The target was the peptidase inhibitor clitocypin from Rhizoctonia solani AG-3.

Target sequence: MSLPQAGFYNLRITSSNDPGISPVGGMYATGQTTGNVVRLAALGNVNPEDRQVWQVDYTGEDTIIIQAAGTNDPMTFMHCNQVEDGEPIILGRPTAFTANRIQNEAGLDVISLTLKRTGVVFYAGQNQDNIMVLTADPEVDIPAWLFVSTSPE

Starting binder sequence: SVEMLLRLAENAYEELPEMDLEEVKHVYNLLVKKYEEYVAEGADKEVLKQIKEIIDKIKEYIKSQ

A model of the two together, with the target as the first chain:
């Protein structure tokens, strides 16, 4: 199963143990403006400035760049200032994540997003405050993202 | 829009000192890819020229590292 094509997606948080159990509902990556954290929110339950549609492009075979769609600000890519455990993902200049497909029986596009530093792999997931963050060495479950195709905007 | 690509290129160029080389290479590849797509679509040639100039500066920066 190949990686999802470049295009526009809603990105639903899930995990390696339970990928895509309920495609209805769920919590979705939600950006606002440059410098602000990407947070998790229910689809459609957002302020007017919030963006839940993400433009995915590839800069290498398995290396992706993720940008909030529908904004006039070019610096609205998912970005990490540091590659550290607990580091929030914010909107800023592009950070290139390694995309890895997680096999699942439903054939859904469940993708882990990773960065690597000094041999340690960091996974994009969420913290207890529903902020998108890097997680080093997940204990039980690898955080992952269901890529749900959608329209631009 | 091609104008948004120009703004991305300008901002990325200004932030080069904050990027490690791998990050710069990924941004460079993104800019080149999008530039070529807009060329194929017949976007505004003056804007494309400005984008190309920035892409070339980033390329020289990469070579100097």
């Amino acid at each position: 199963m190949s990686l999802p094509q470049a295009g526009f997606y809603n990105l639903r948080i899930t995990s390696s143990n339970d990928p895509g159990i309920s495609p209805v509902g769920g919590m979705y990556a939600t950006g606002q403006t440059t410098g602000n954290v990407v947070r998790l929110a229910a689809l459609g339950n957002v302020n007017p400035e919030d963006r839940q549609v993400w433009q995915v492009d590839y800069t290498g075979e398995d290396t992706i760049i993720i940008q909030a769609a529908g904004t006039n600000d070019p610096m609205t890519f998912m970005h990490c200032n540091q590659v550290e455990d607990g580091e929030p993902i914010i909107l800023g200049r592009p950070t290139a994540f390694t995309a890895n497909r997680i096999q699942n029986e439903a054939g859904l596009d469940v993708i882990s997003l990773t960065l690597k530093r000094t041999g340690v792999v960091f996974y994009a997931g969420q913290n207890q405050d529903n902020i998108m963050v890097l997680t080093a060495d997940p204990e039980v479950d690898i955080p992952a993202w269901l890529f749900v195709s959608t329209s631009p905007e | 829009s091609v104008e948004m690509l120009l703004r991305l290129a300008e901002n990325a160029y200004e932030e080069l000192p904050e990027m490690d080389l791998e990050e710069v290479k990924h941004v460079y590849n993104l800019l080149v890819k999008k530039y070529e797509e807009y060329v194929a679509e017949g976007a505004d040639k003056e804007v494309l020229k400005q984008i190309k100039e920035i892409i070339d500066k980033i390329k020289e920066y990469i070579k100097s590292q």

Every structure and every effect described here came from computational prediction, and none was measured.

In the first step, the binder's Glu18 was changed to Asp, and predicted binding was essentially unchanged. The swap shortened a side chain in the first helix while keeping its negative charge. Neither version could be placed reliably on the target, so there were no trustworthy contacts to compare, and the starting design remained the running best.

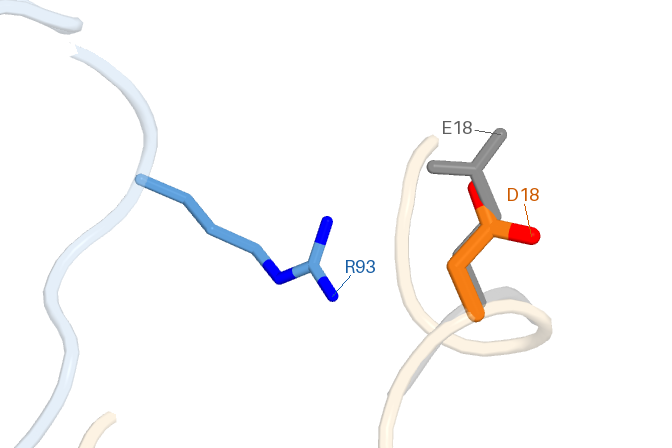
Glu18 to Asp is shown with the target's Arg93, with the old side chain in gray, the new one in orange and target residues in blue. Throughout, dashed lines are the polar contacts of just the one model drawn; the discussion ignores those that don't recur across predictions.

Lys34 to Asn, in the binder's second helix, was predicted to impair binding. A long, positively charged side chain gave way to a short, neutral amide. The binder's position was still uncertain, so the loss could not be traced to a contact.

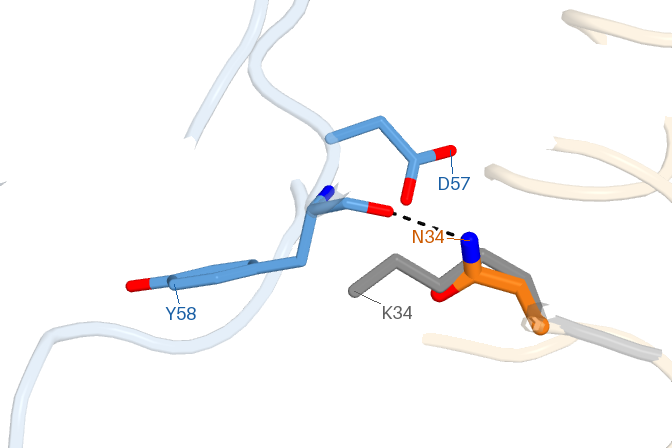
Lys34 to Asn is shown with the target's Asp57 and Tyr58, the old binder overlaid on the new pose.

Predicted binding was also weaker with Leu30 to Glu. This swap put a charge in place of a hydrophobic group on the second helix, although no dependable model showed what either residue faced.

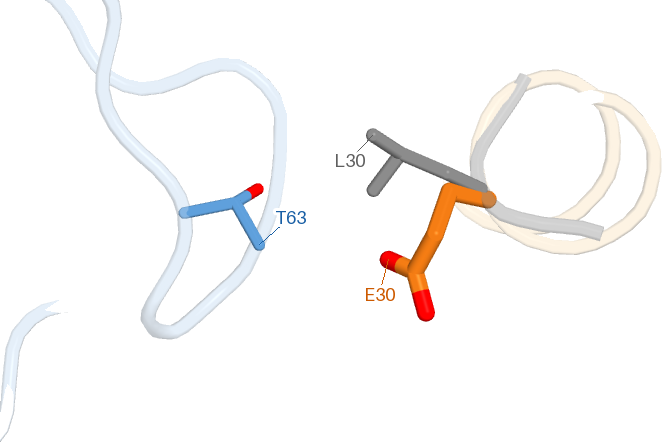
Leu30 to Glu is shown with the target's Thr63, the old binder overlaid on the new pose.

Asn11 to Tyr was expected to hurt. It introduced a bulky aromatic ring into the first helix, and the binder remained without a settled position on the target.

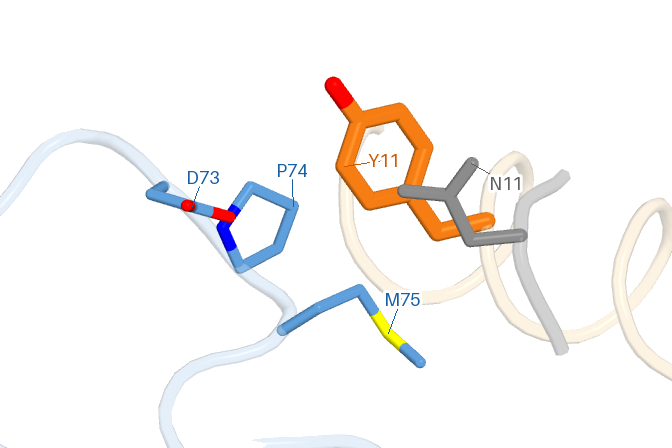
Asn11 to Tyr is shown with the target's Asp73, Pro74 and Met75.

For Met4 to Ile, near the start of the first helix, the predicted effect was negative. Isoleucine is hydrophobic like methionine but branched and less flexible. Whether that mattered at the interface could not be read from such uncertain models.

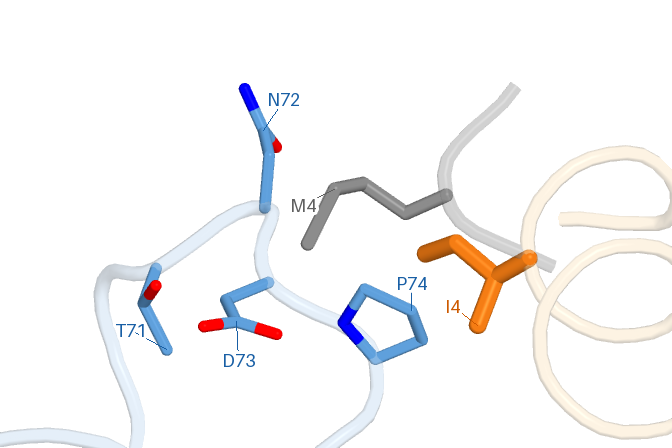
Met4 to Ile is shown with the target's Thr71, Asn72, Asp73 and Pro74.

Glu23 to Arg was predicted to destabilize the complex. It reversed a charge early in the second helix, again with no reliable contacts to account for the result.

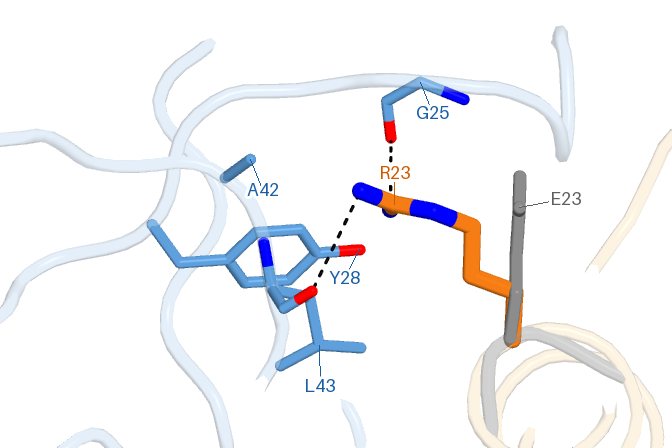
Glu23 to Arg is shown with the target's Gly25, Tyr28, Ala42 and Leu43, the old binder overlaid on the new pose.

Leu30 to Val weakened predicted binding. Unlike glutamate, valine kept the position hydrophobic, which suggested that size or shape also mattered there, though the binder's placement was too doubtful to confirm it.

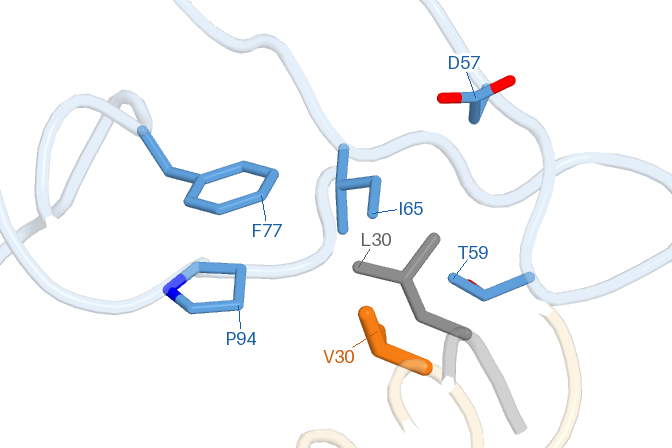
Leu30 to Val is shown with the target's Asp57, Thr59, Ile65, Phe77 and Pro94.

The next swap, Met4 to Gln, was predicted to impair binding. A polar side chain of similar length had thus fared worse than methionine, as had a branched hydrophobic one, with no structural explanation for either.

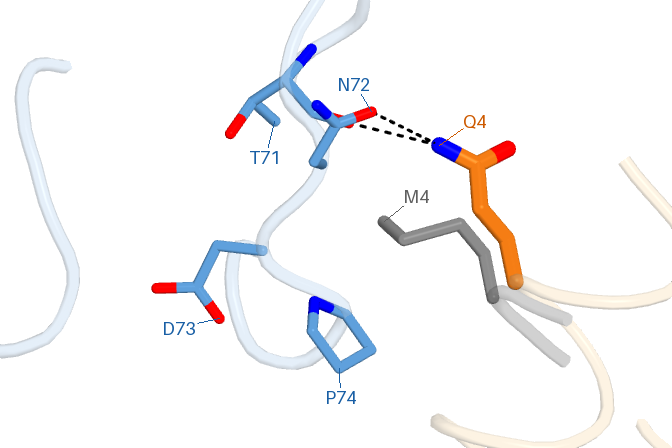
Met4 to Gln is shown with the target's Thr71, Asn72, Asp73 and Pro74.

Leu8 to Val was likewise expected to hurt. Valine has a shorter reach and favors helices less than leucine, but the models could not show whether either property was responsible. The starting design was still the running best.

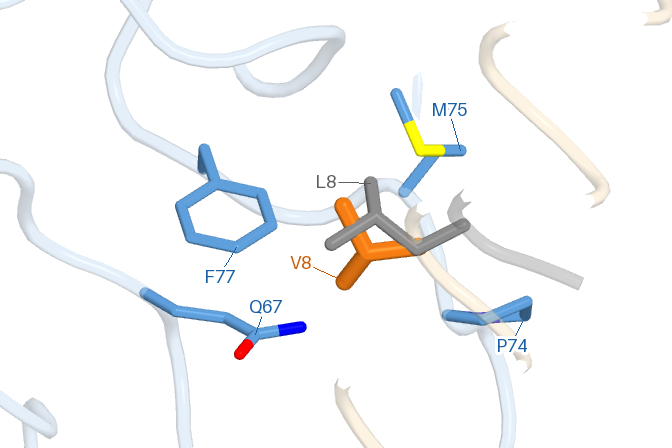
Leu8 to Val is shown with the target's Gln67, Pro74, Met75 and Phe77.

Ala12 to Ile was predicted to improve binding greatly, and it became the running best. The binder now took up a well-defined position, with Leu8 against the target's Pro74 and Phe77, Leu30 against Ile65 and Pro94, and Glu15 in a salt bridge with Arg93. Ile12 itself, in the first helix, only grazed the target's Arg93 and Pro94, which seemed too little to explain so large a gain. The larger hydrophobic side chain may have acted indirectly, by steadying the helices in an arrangement that suited the target.

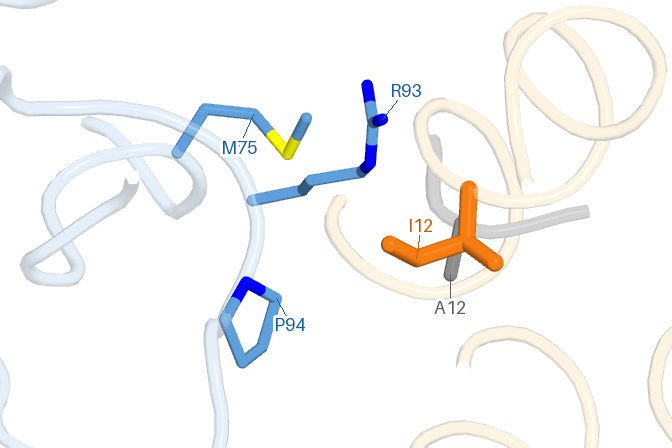
Ala12 to Ile is shown with the target's Met75, Arg93 and Pro94.

On this new background, Leu8 to Phe was predicted to destabilize the complex severely. Leucine had rested against the target's Pro74 and Phe77, whereas the variant could no longer be placed with confidence. The rigid ring may have been hard to accommodate in this particular interface, and the swap was dropped.

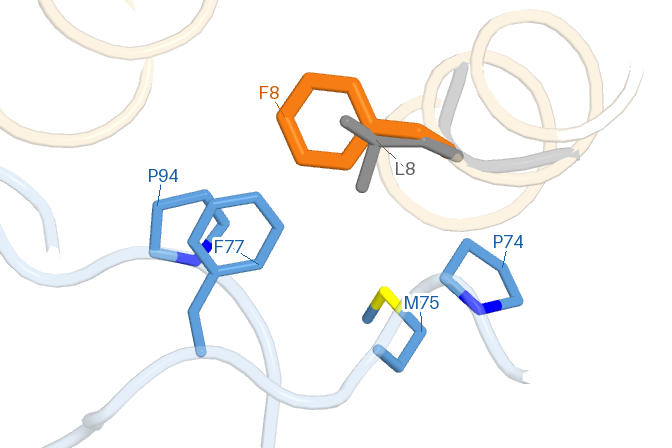
Leu8 to Phe is shown with the target's Pro74, Met75, Phe77 and Pro94, the variant overlaid on the earlier design's pose.

Predicted binding was also much weaker after Glu15 to Tyr. The glutamate, in the first helix, had formed a salt bridge with the target's Arg93, and with tyrosine the defined binding position was lost. Removing the negative charge was a likely cause, though the added bulk could have contributed.

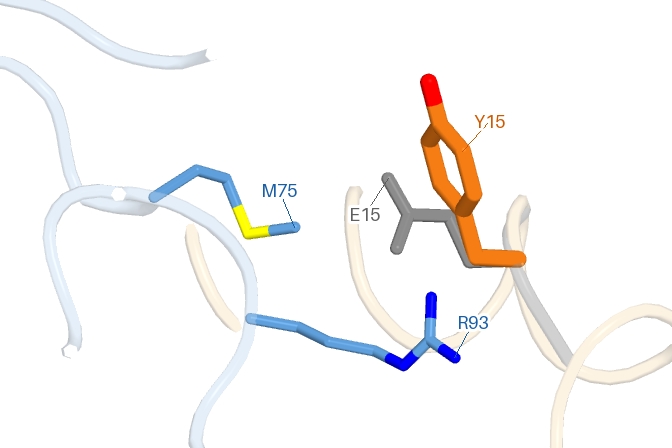
Glu15 to Tyr is shown with the target's Met75 and Arg93, the variant overlaid on the earlier design's pose.

Leu30 to Tyr was predicted to stabilize the complex and was carried forward alongside Ile12. Leucine had touched the target's Ile65 and Pro94, while tyrosine kept Ile65 and lay against Asp57 and Phe77 instead of Pro94. Elsewhere, the binder's His26 gained a hydrogen bond to Thr59 and contact with Thr63, and its Lys34 lost a salt bridge with Asp57. A broad ring with a polar tip plausibly suited this partly hydrophobic, partly polar surface, a reading consistent with the earlier setbacks for the smaller valine and the charged glutamate.

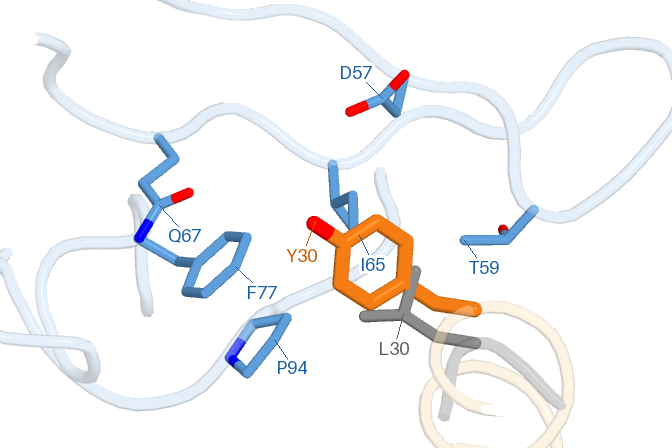
Leu30 to Tyr is shown with the target's Asp57, Thr59, Ile65, Gln67, Phe77 and Pro94.

Leu8 to Phe was then tried with Tyr30 present, and this time predicted binding hardly changed. Leucine had contacted the target's Phe77, whereas phenylalanine also reached Pro74, Met75 and Pro94, and the binder's Asn29 gained a hydrogen bond to the backbone of Thr59. These extra contacts brought no net benefit, so Leu8 stayed. The contrast with the earlier attempt suggested that tolerance for the ring depended on the rest of the interface.

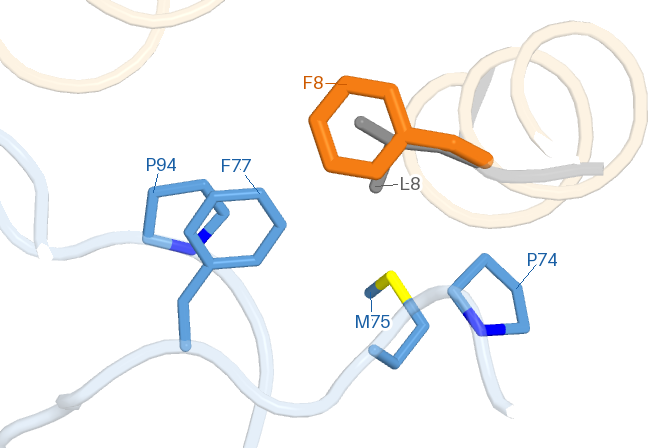
Leu8 to Phe, in the design carrying Tyr30, is shown with the target's Pro74, Met75, Phe77 and Pro94.

Glu15 to Asp had no appreciable predicted effect and was not kept. The shorter side chain still formed the salt bridge with the target's Arg93. Together with the tyrosine result, this implied that the negative charge mattered more than its exact reach.

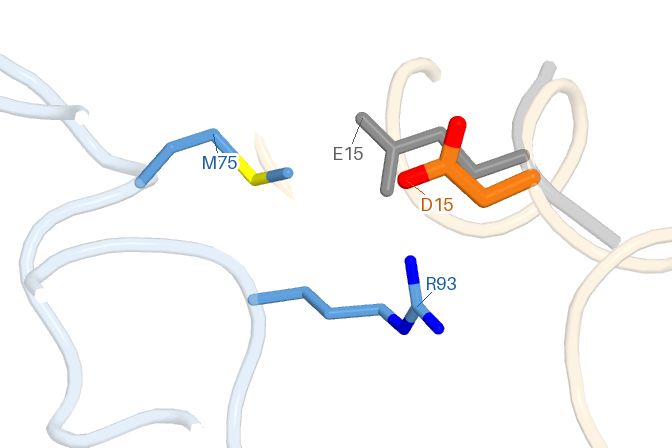
Glu15 to Asp is shown with the target's Met75 and Arg93.

With Asn29 to Ile, in the second helix, predicted binding was stronger, and this design became the running best. Asparagine had only brushed the target's Thr59, while isoleucine sat snugly against that loop residue. Threonine carries a methyl group as well as a hydroxyl, so a nonpolar neighbor probably made better use of its surface.

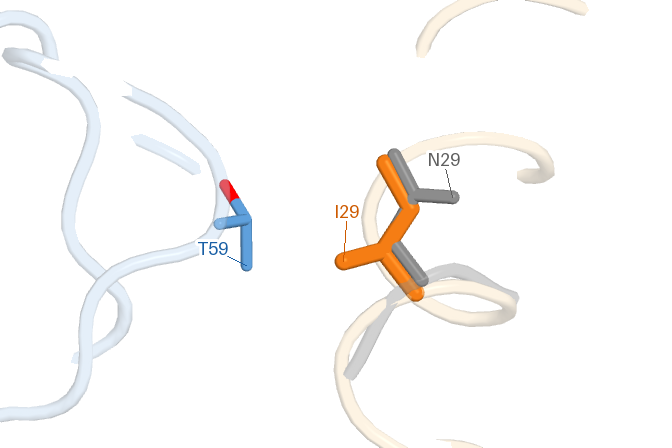
Asn29 to Ile is shown with the target's Thr59.

Ile29 to Glu was expected to hurt, and Ile29 was retained. Contact with the target's Thr59 became marginal again, and the binder also lost the contact between Leu8 and Pro74 and the close fit of Glu23 against Arg93. Both polar residues at position 29 had now done worse than isoleucine, supporting a preference for a hydrophobic side chain.

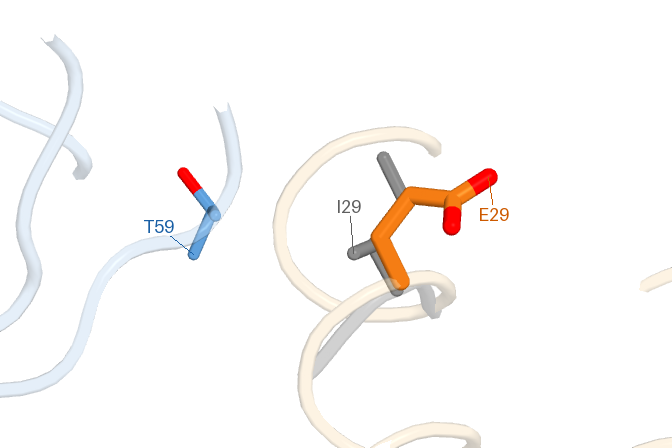
Ile29 to Glu is shown with the target's Thr59.

Glu18 to Gln left predicted binding about where it was, and the running best stood. Both side chains lay at the fringe of the target's Arg93, and the binder's Glu23 lost its close fit against that arginine without evident cost. Since neither shortening residue 18 nor neutralizing it had mattered, it appeared to be peripheral.

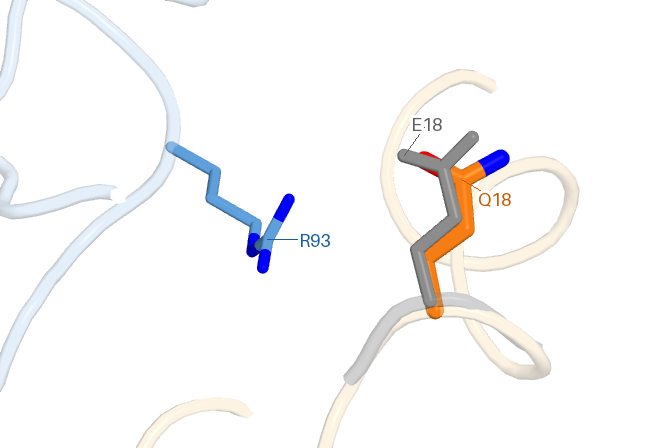
Glu18 to Gln is shown with the target's Arg93.

The best design overall combined Ala12 to Ile, Leu30 to Tyr and Asn29 to Ile. It had a confidently modelled interface and was predicted to bind far more strongly than the starting design.

Final binder sequence: SVEMLLRLAENIYEELPEMDLEEVKHVYIYLVKKYEEYVAEGADKEVLKQIKEIIDKIKEYIKSQ

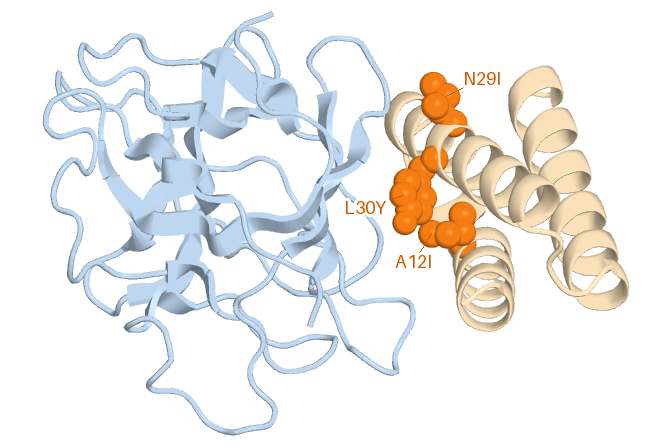
The final complex is shown with the target in pale blue, the binder in pale orange and the side chains that differ from the start as orange spheres.

Taken together, the predictions favored a binder whose first helix covered the target's loop from Asn72 to Phe77. Met4, Arg7 and Leu8 lay against Pro74, Leu8 also met Phe77, Asn11 rested on Met75, and Arg7 formed a hydrogen bond to the backbone of Asn72. On the second helix, they favored a large aromatic residue at position 30, spanning the target's Asp57, Ile65 and Phe77, and a hydrophobic one at position 29, against Thr59. His26 and Lys33 added hydrogen bonds to Thr59 and the backbone of Tyr58, and Val27 covered Pro94, although these binder residues were never varied. The target's Arg93 was best served by acidic partners, Glu or Asp at position 15 and Glu at position 23, with Met19 alongside. Isoleucine at position 12 gave the decisive predicted gain despite scant direct contact.

The predictions argued against tyrosine in place of the acid at position 15, against polar residues at position 29, and against phenylalanine at position 8, which was neutral at best. More tentatively, because the binder had no settled position when they were tried, they also disfavored Ile or Gln at position 4, Val at 8, Tyr at 11, Arg at 23, Val or Glu at 30, and Asn at 34.